Biochemist: The target is a cyclase from Micrococcaceae, possibly a single domain of it: MAFSLVLHRVADYDAWRTVYDSVAEAEKDAGVTDQSVHRMADDPDNVLVIHHFNTVAAAKAFFDNPDLKDAMQRAGVQGEPRIEFFE

The starting binder is a nanobody, numbered sequentially along its chain like the target: EVQLVESGGGLVQPGRSLTLSCAASGFKIYLSTLGWYRQAPGKQRELVAAIFGGLTKYIDSVRGRFTISRDNAKNSIYLQMNSLRPEDTALYYCARELLDPDTGEPYYYWGQGTQVTVSS

Computed backbone of the complex, before any changes:
């Protein structure tokens, strides 16, 4: 079992959430087995996303996709997201 | 290598329908921003419809007549064109749009195009 942690600021949470929700089925095709979204309590435009995978290798492959980086940019993610992998 | 191959164009009478297909290779389309563009003689290439995830966008002149769709299993997008008009005559291109991570400016991978001619 594995999961990834993605922390990034978004320009507009509702706009970001609309895009995020629109790709949810596509993420299952890429190996995401579960997911959750969390807003930072003191800074709610700073968003934590947790994605679950069967393996760390699957998690890393998901985040190596250049279309994912593009999708984050289109969704209004600001700056470079922090991405970490856990077992 | 990224490739986009369009098909389904042809000569049709006004009021009829066509379905365009675009098969992608060299990448998986499920997170891609993809679209159909068209270029009539003497005009600039223009967006017709775009799809990203479950989100779609259309120019006003085709809204309600054209439908873009995606089939992730076939790695393809489609454009259903209903109620065709002579002004829809153009070379139709499939494109993958990416944003430059430094500048935010779009850049594209283009297909070869498929001709649609609507004439009585």
């Amino acid at each position: 079992m594995a999961f990834s942690l993605v922390l990034h600021r978004v320009a507009d949470y509702d706009a970001w959430r609309t895009v995020y929700d629109s790709v949810a089925e596509a993420e299952k095709d890429a190996g995401v087995t579960d997911q959750s979204v969390h807003r930072m309590a003191d800074d709610p435009d700073n968003v934590l996303v947790i994605h679950h995978f069967n393996t760390v290798a699957a998690a890393k492959a998901f985040f190596d996709n250049p279309d994912l980086k593009d999708a984050m940019q289109r969704a209004g993610v600001q700056g470079e997201p922090r991405i970490e992998f856990f077992e | 290598e990224v490739q986009l191959v369009e098909s389904g164009g042809g000569l049709v009478q006004p009021g009829r329908s066509l379905t365009l297909s675009c098969a992608a290779s060299g990448f998986k389309i499920y997170l891609s921003t993809l679209g159909w563009y068209r270029q009539a003689p003497g005009k600039q290439r223009e967006l017709v419809a775009a799809i990203f995830g479950g989100l779609t966008k259309y120019i006003d002149s085709v809204r309600g007549r054209f439908t873009i769709s995606r089939d992730n299993a076939k790695n393809s997008i489609y454009l259903q064109m209903n109620s065709l008009r002579p002004e829809d005559t153009a070379l139709y291109y499939c494109a993958r749009e990416l944003l430059d991570p430094d500048t935010g400016e779009p850049y594209y991978y283009w297909g070869q195009g498929t001709q649609v001619t609507v004439s009585s």

Where do they meet?

Structural biologist: On a mostly helical surface. The target offers hydrophobic V19, V23, A26, L68 and A71, alongside acidic D67 and D70 and basic R74. All three nanobody CDR loops take part. Every effect here rests on a prediction model's assessment of the interface, so structures and outcomes alike are computed, not measured.

Biochemist: What does S32Y+P101S, in CDR1 and CDR3, do?

Structural biologist: It ranks far worse, so the start remains the working design. Binder S32 hydrogen-bonds to target D67, while P101 only grazes target K69 and Q73. The mutant cannot be placed reliably. Tyrosine may be too bulky at 32, but the two changes aren't separated.

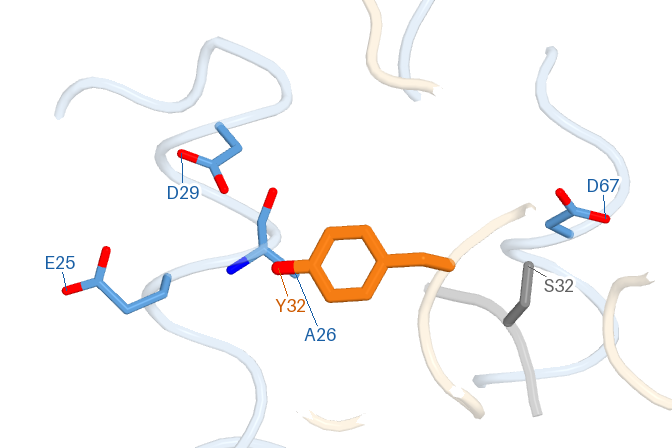
S32Y near target E25, A26, D29 and D67, with the old side chain gray, the new one orange and target residues blue. The close-ups each come from a single predicted structure, whose polar contacts are dashed; the description keeps to bonds found in a majority of the models.

Biochemist: What about T33Y in CDR1?

Structural biologist: It is expected to help, and it joins the working design. Threonine hydrogen-bonds to target R74 and rests against it. Tyrosine keeps only the packing, and binder F52 now meets R74 too. Aromatic rings may suit arginine's flat, charged end.

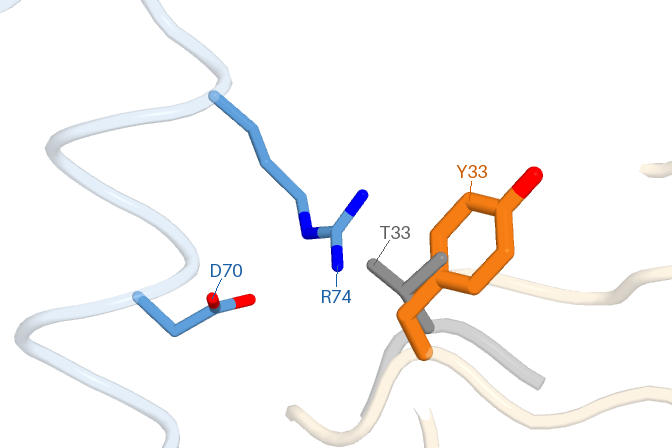
T33Y with target D70 and R74.

Biochemist: And L55N in CDR2?

Structural biologist: It ranks about the same, so leucine stays. Packing against target S22 gives way to a hydrogen bond with it, apparently an even trade at this small polar residue.

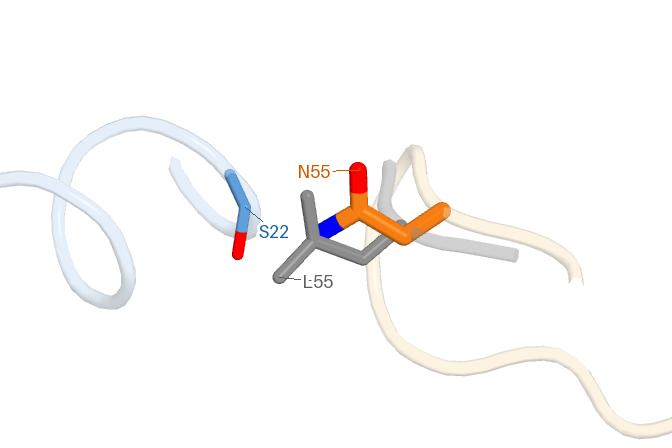
L55N with target S22.

Biochemist: How does G54T+L98R, in CDR2 and CDR3, fare?

Structural biologist: It is predicted to improve binding, and both changes carry forward. Binder T54 keeps glycine's backbone hydrogen bond to target S22 and adds packing there. Where L98 simply lies against target D70, R98 also reaches P66 and forms salt bridges with D67 and D70. Binder L99 gains packing with D70, while F52 loses R74. A positive charge between two acids is a plausible benefit, though this pair alone cannot assign credit.

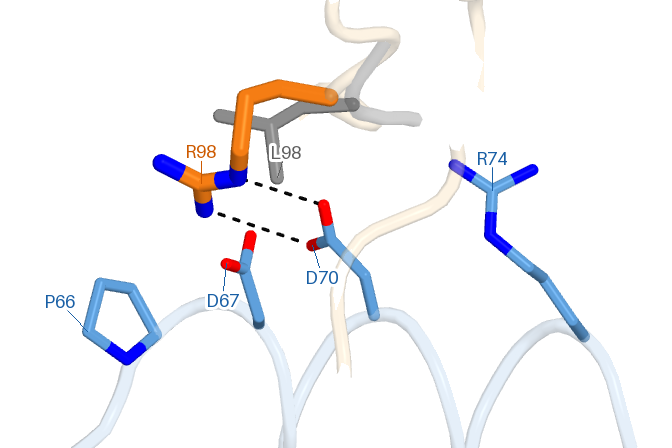
L98R with target P66, D67, D70 and R74.

Biochemist: What happens with S32K in CDR1?

Structural biologist: The predicted effect is strongly negative, and serine stays. Lysine replaces the hydrogen bond to target D67 with packing and a salt bridge. However, binder R98 loses its own bridge to D67 and its contact with P66, and binder L31 trades target L68 for A26. The longer side chain seems to disturb its neighbors, so a new salt bridge need not be a net gain.

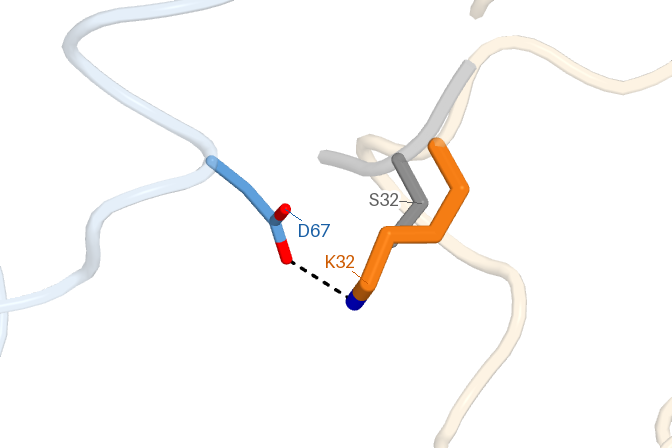
S32K with target D67.

Biochemist: And D100N in CDR3?

Structural biologist: It is predicted to be harmless, but isn't kept. In the working design this position now only brushes target Q73, as does asparagine, so its charge probably matters little. Binder L55 loses contact with target V19 at no evident cost.

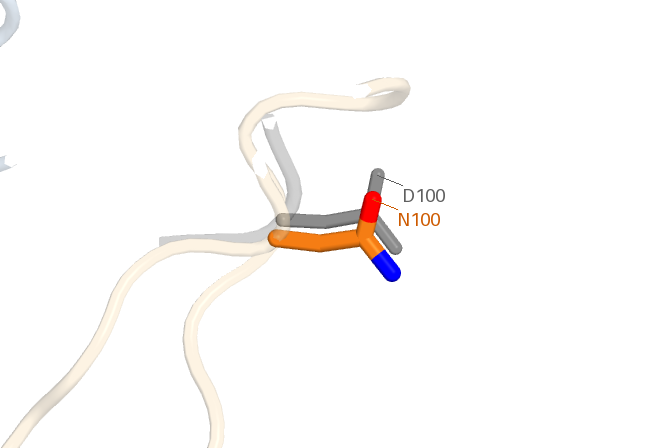
D100N, with no target residue close enough to draw.

Biochemist: What does K28E in CDR1 do?

Structural biologist: It ranks better and enters the working design. Both lysine and glutamate scarcely reach target D67. Elsewhere, binder L31 gains packing against D67, and L55 loses it against target V19. These contacts don't clearly explain the gain.

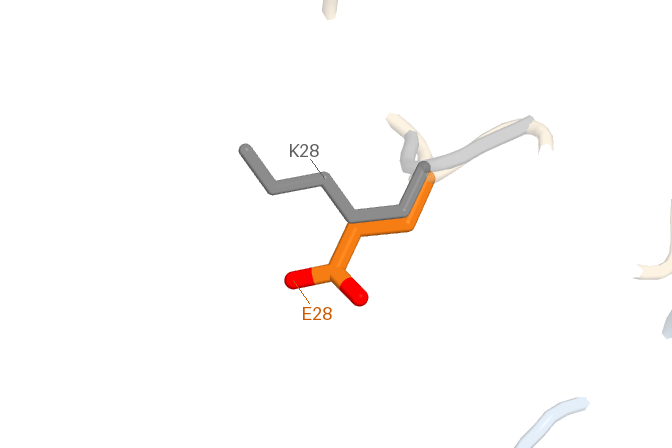
K28E, with no target residue near enough to show.

Biochemist: How about L99F in CDR3?

Structural biologist: The predicted effect is neutral, so leucine remains. Both residues make a backbone hydrogen bond to target D70 and lie against D70, Q73 and R74. Binder F52 gains contact with R74 and G104 a backbone hydrogen bond to Q73, without lifting the rank. Either hydrophobic side chain seems able to cover this stretch of helix.

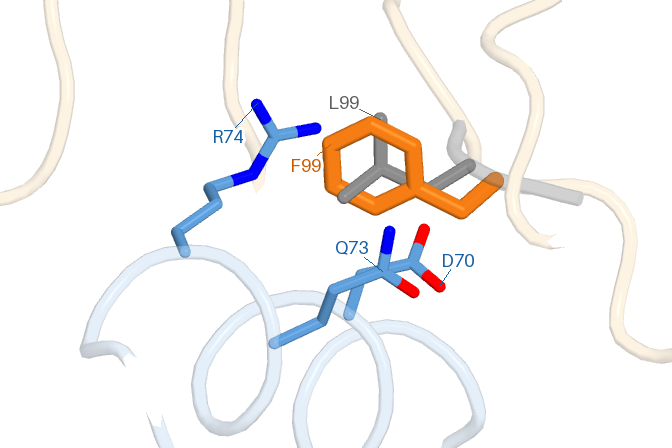
L99F with target D70, Q73 and R74.

Biochemist: And F52L in CDR2?

Structural biologist: It ranks about level, and phenylalanine stays. The ring sits against target V19, V23 and A71, whereas leucine only skims V19, S22 and R74. Binder L55 picks up V19, which may offset the lost hydrophobic packing.

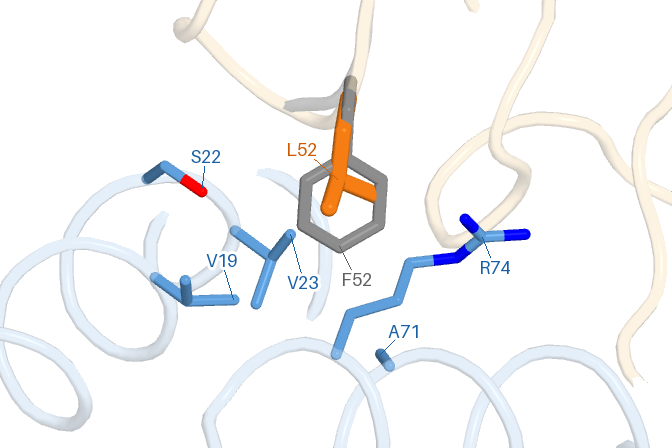
F52L with target V19, S22, V23, A71 and R74.

Biochemist: What about E97W in CDR3?

Structural biologist: It is expected to hurt badly and is dropped. Binder E97 holds target R74 through both a salt bridge and a backbone hydrogen bond. With tryptophan, no dependable binding arrangement emerges. Lost charge, added bulk or both could be responsible.

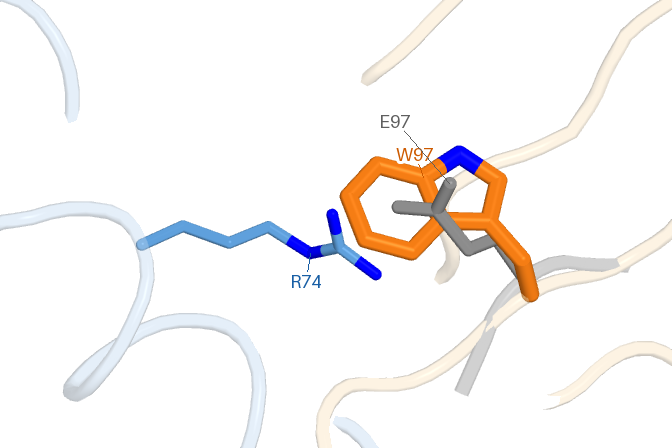
E97W laid onto the earlier design's pose, with target R74.

Biochemist: How does E97Y+L99Y, both in CDR3, compare?

Structural biologist: It ranks far worse, so neither change is kept. The working design pairs E97 with target R74 and sets L99 against D70, Q73 and R74, but the mutant's placement is uncertain. Losing glutamate is a likely cause, given E97W, although L99Y could contribute.

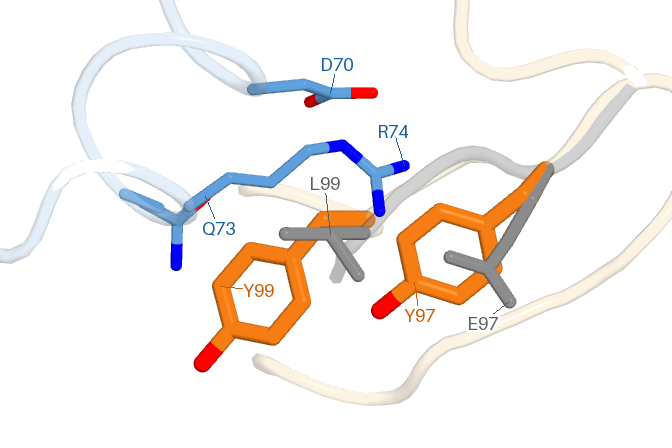
E97Y+L99Y laid onto the earlier design's pose, with target D70, Q73 and R74.

Biochemist: And R96Y in CDR3?

Structural biologist: It is predicted to leave binding about unchanged, and arginine stays. The salt bridge to target D67 becomes a hydrogen bond plus packing, while binder L31 loses its D67 contact. A neutral hydrogen-bonding partner appears sufficient at 96.

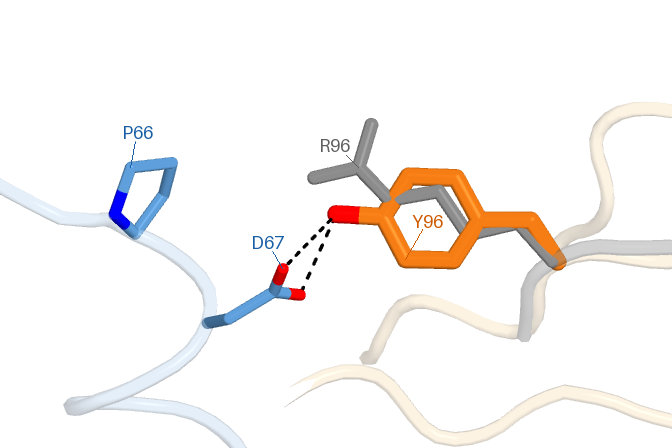
R96Y with target P66 and D67.

Biochemist: What does L31Q in CDR1 do?

Structural biologist: It is predicted to impair binding, so leucine remains. Binder L31 nestles against target V23, D67 and L68, and glutamine keeps only V23 and L68. A polar amide probably suits those two hydrophobic residues less well.

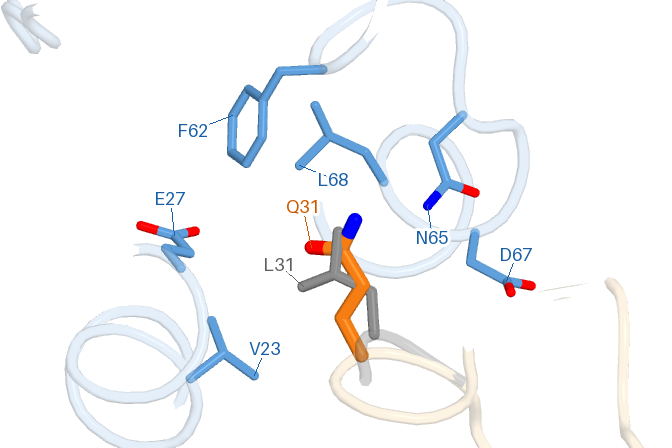
L31Q with target V23, E27, F62, N65, D67 and L68.

Biochemist: How about R98W in CDR3?

Structural biologist: It is predicted to be very harmful and is set aside. Tryptophan preserves the packing against target P66 and D70 but cannot form the salt bridges to D67 and D70. Binder L99 also stops packing against D70. Bulk apparently cannot substitute for charge here.

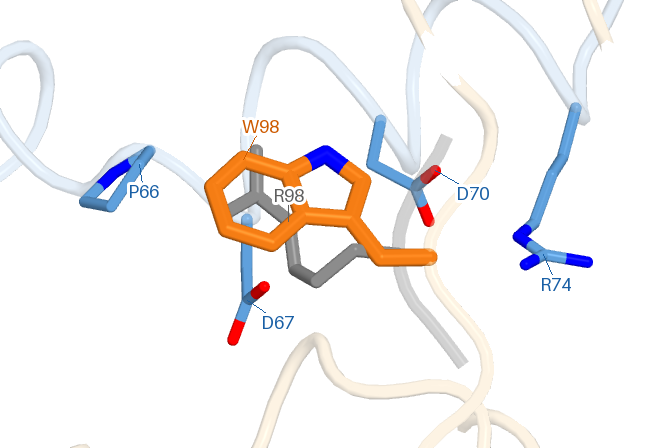
R98W with target P66, D67, D70 and R74.

Biochemist: And F27Y+L99D, in CDR1 and CDR3?

Structural biologist: The predicted effect is strongly negative, and the working design stands. Binder position 27 hardly meets target D67 with either ring. D99 keeps the backbone hydrogen bond to target D70 and gains a salt bridge to R74, but loses leucine's packing and puts a negative charge beside D70. Binder Y30 and L55 gain target F62 and V19, respectively. Repulsion and lost packing are plausible causes, though L99D isn't isolated.

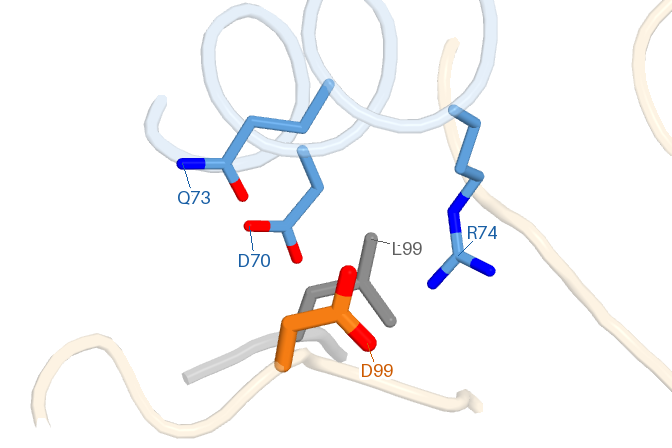
L99D with target D70, Q73 and R74.

Biochemist: What about L55Y+L99T, in CDR2 and CDR3?

Structural biologist: This mutant ranks far worse and isn't kept. Binder L55 touches target T18 and S22, while tyrosine finds no lasting contact. T99 retains only the backbone hydrogen bond to target D70, and binder E97 loses both links to R74. New contacts from binder Y30 to target F62 and F52 to R74 don't compensate. Lost packing at either changed position could be to blame.

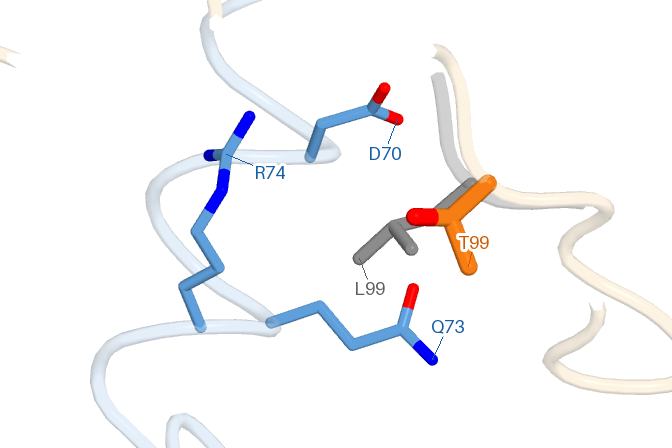
L99T with target D70, Q73 and R74.

Biochemist: How does Y33F in CDR1 fare?

Structural biologist: It is predicted to be harmless, with no gain, so tyrosine stays. Both rings rest against target R74, suggesting that the ring matters more than the hydroxyl.

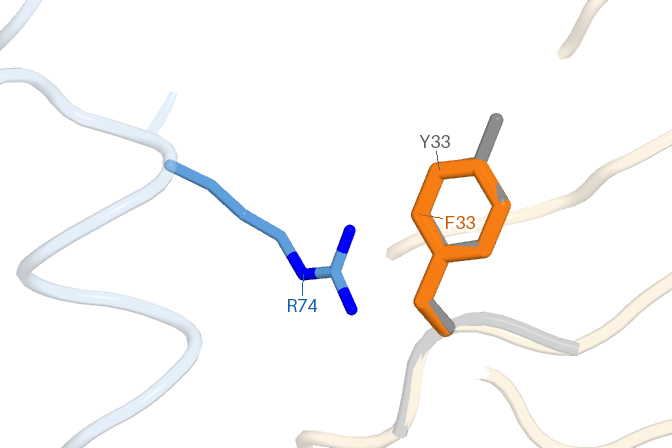
Y33F with target R74.

Biochemist: What does R98L in CDR3 do?

Structural biologist: It is expected to hurt greatly, and arginine stays. Leucine still meets target D70 but loses P66 and both salt bridges. Binder L99 loses its D70 packing, while F52 regains target R74. Because T54 remains, this reversal isolates arginine's importance, whereas the effect of G54T alone stays uncertain.

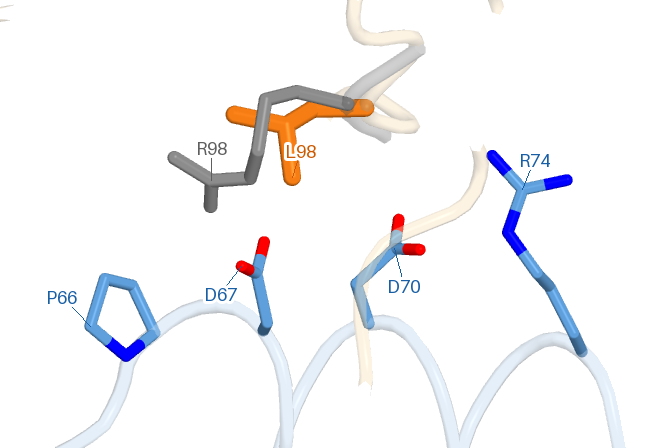
R98L with target P66, D67, D70 and R74.

Biochemist: Which design is best overall?

Structural biologist: The one carrying K28E+T33Y+G54T+L98R. It ranks far better than the start, and its interface is predicted with confidence: EVQLVESGGGLVQPGRSLTLSCAASGFEIYLSYLGWYRQAPGKQRELVAAIFGTLTKYIDSVRGRFTISRDNAKNSIYLQMNSLRPEDTALYYCARERLDPDTGEPYYYWGQGTQVTVSS

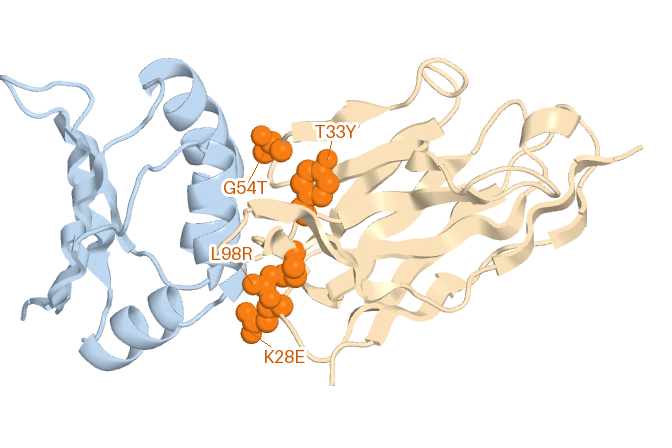
The whole final complex, with the target pale blue, the binder pale orange and side chains that differ from the start as orange spheres.

Biochemist: So what does this target want from a binder?

Structural biologist: The predictions favor complementary charges in CDR3: arginine at 98 for target D67 and D70, and glutamate at 97 for target R74. Around these they favor an aromatic ring at 33 against R74, leucine or phenylalanine at 99 along the helix, leucine at 31 against target V23 and L68, and a small serine at 32 bonding to D67. Glutamate at 28 is also favored, for unclear reasons. Binder positions 52, 55, 96 and 100 each tolerate the one replacement examined alone.

The predictions argue against long or bulky residues at 32, a polar amide at 31, aromatics at 97 and hydrophobic replacements at 98. Short polar or acidic residues at 99 also look unfavorable, though that evidence comes only from paired changes.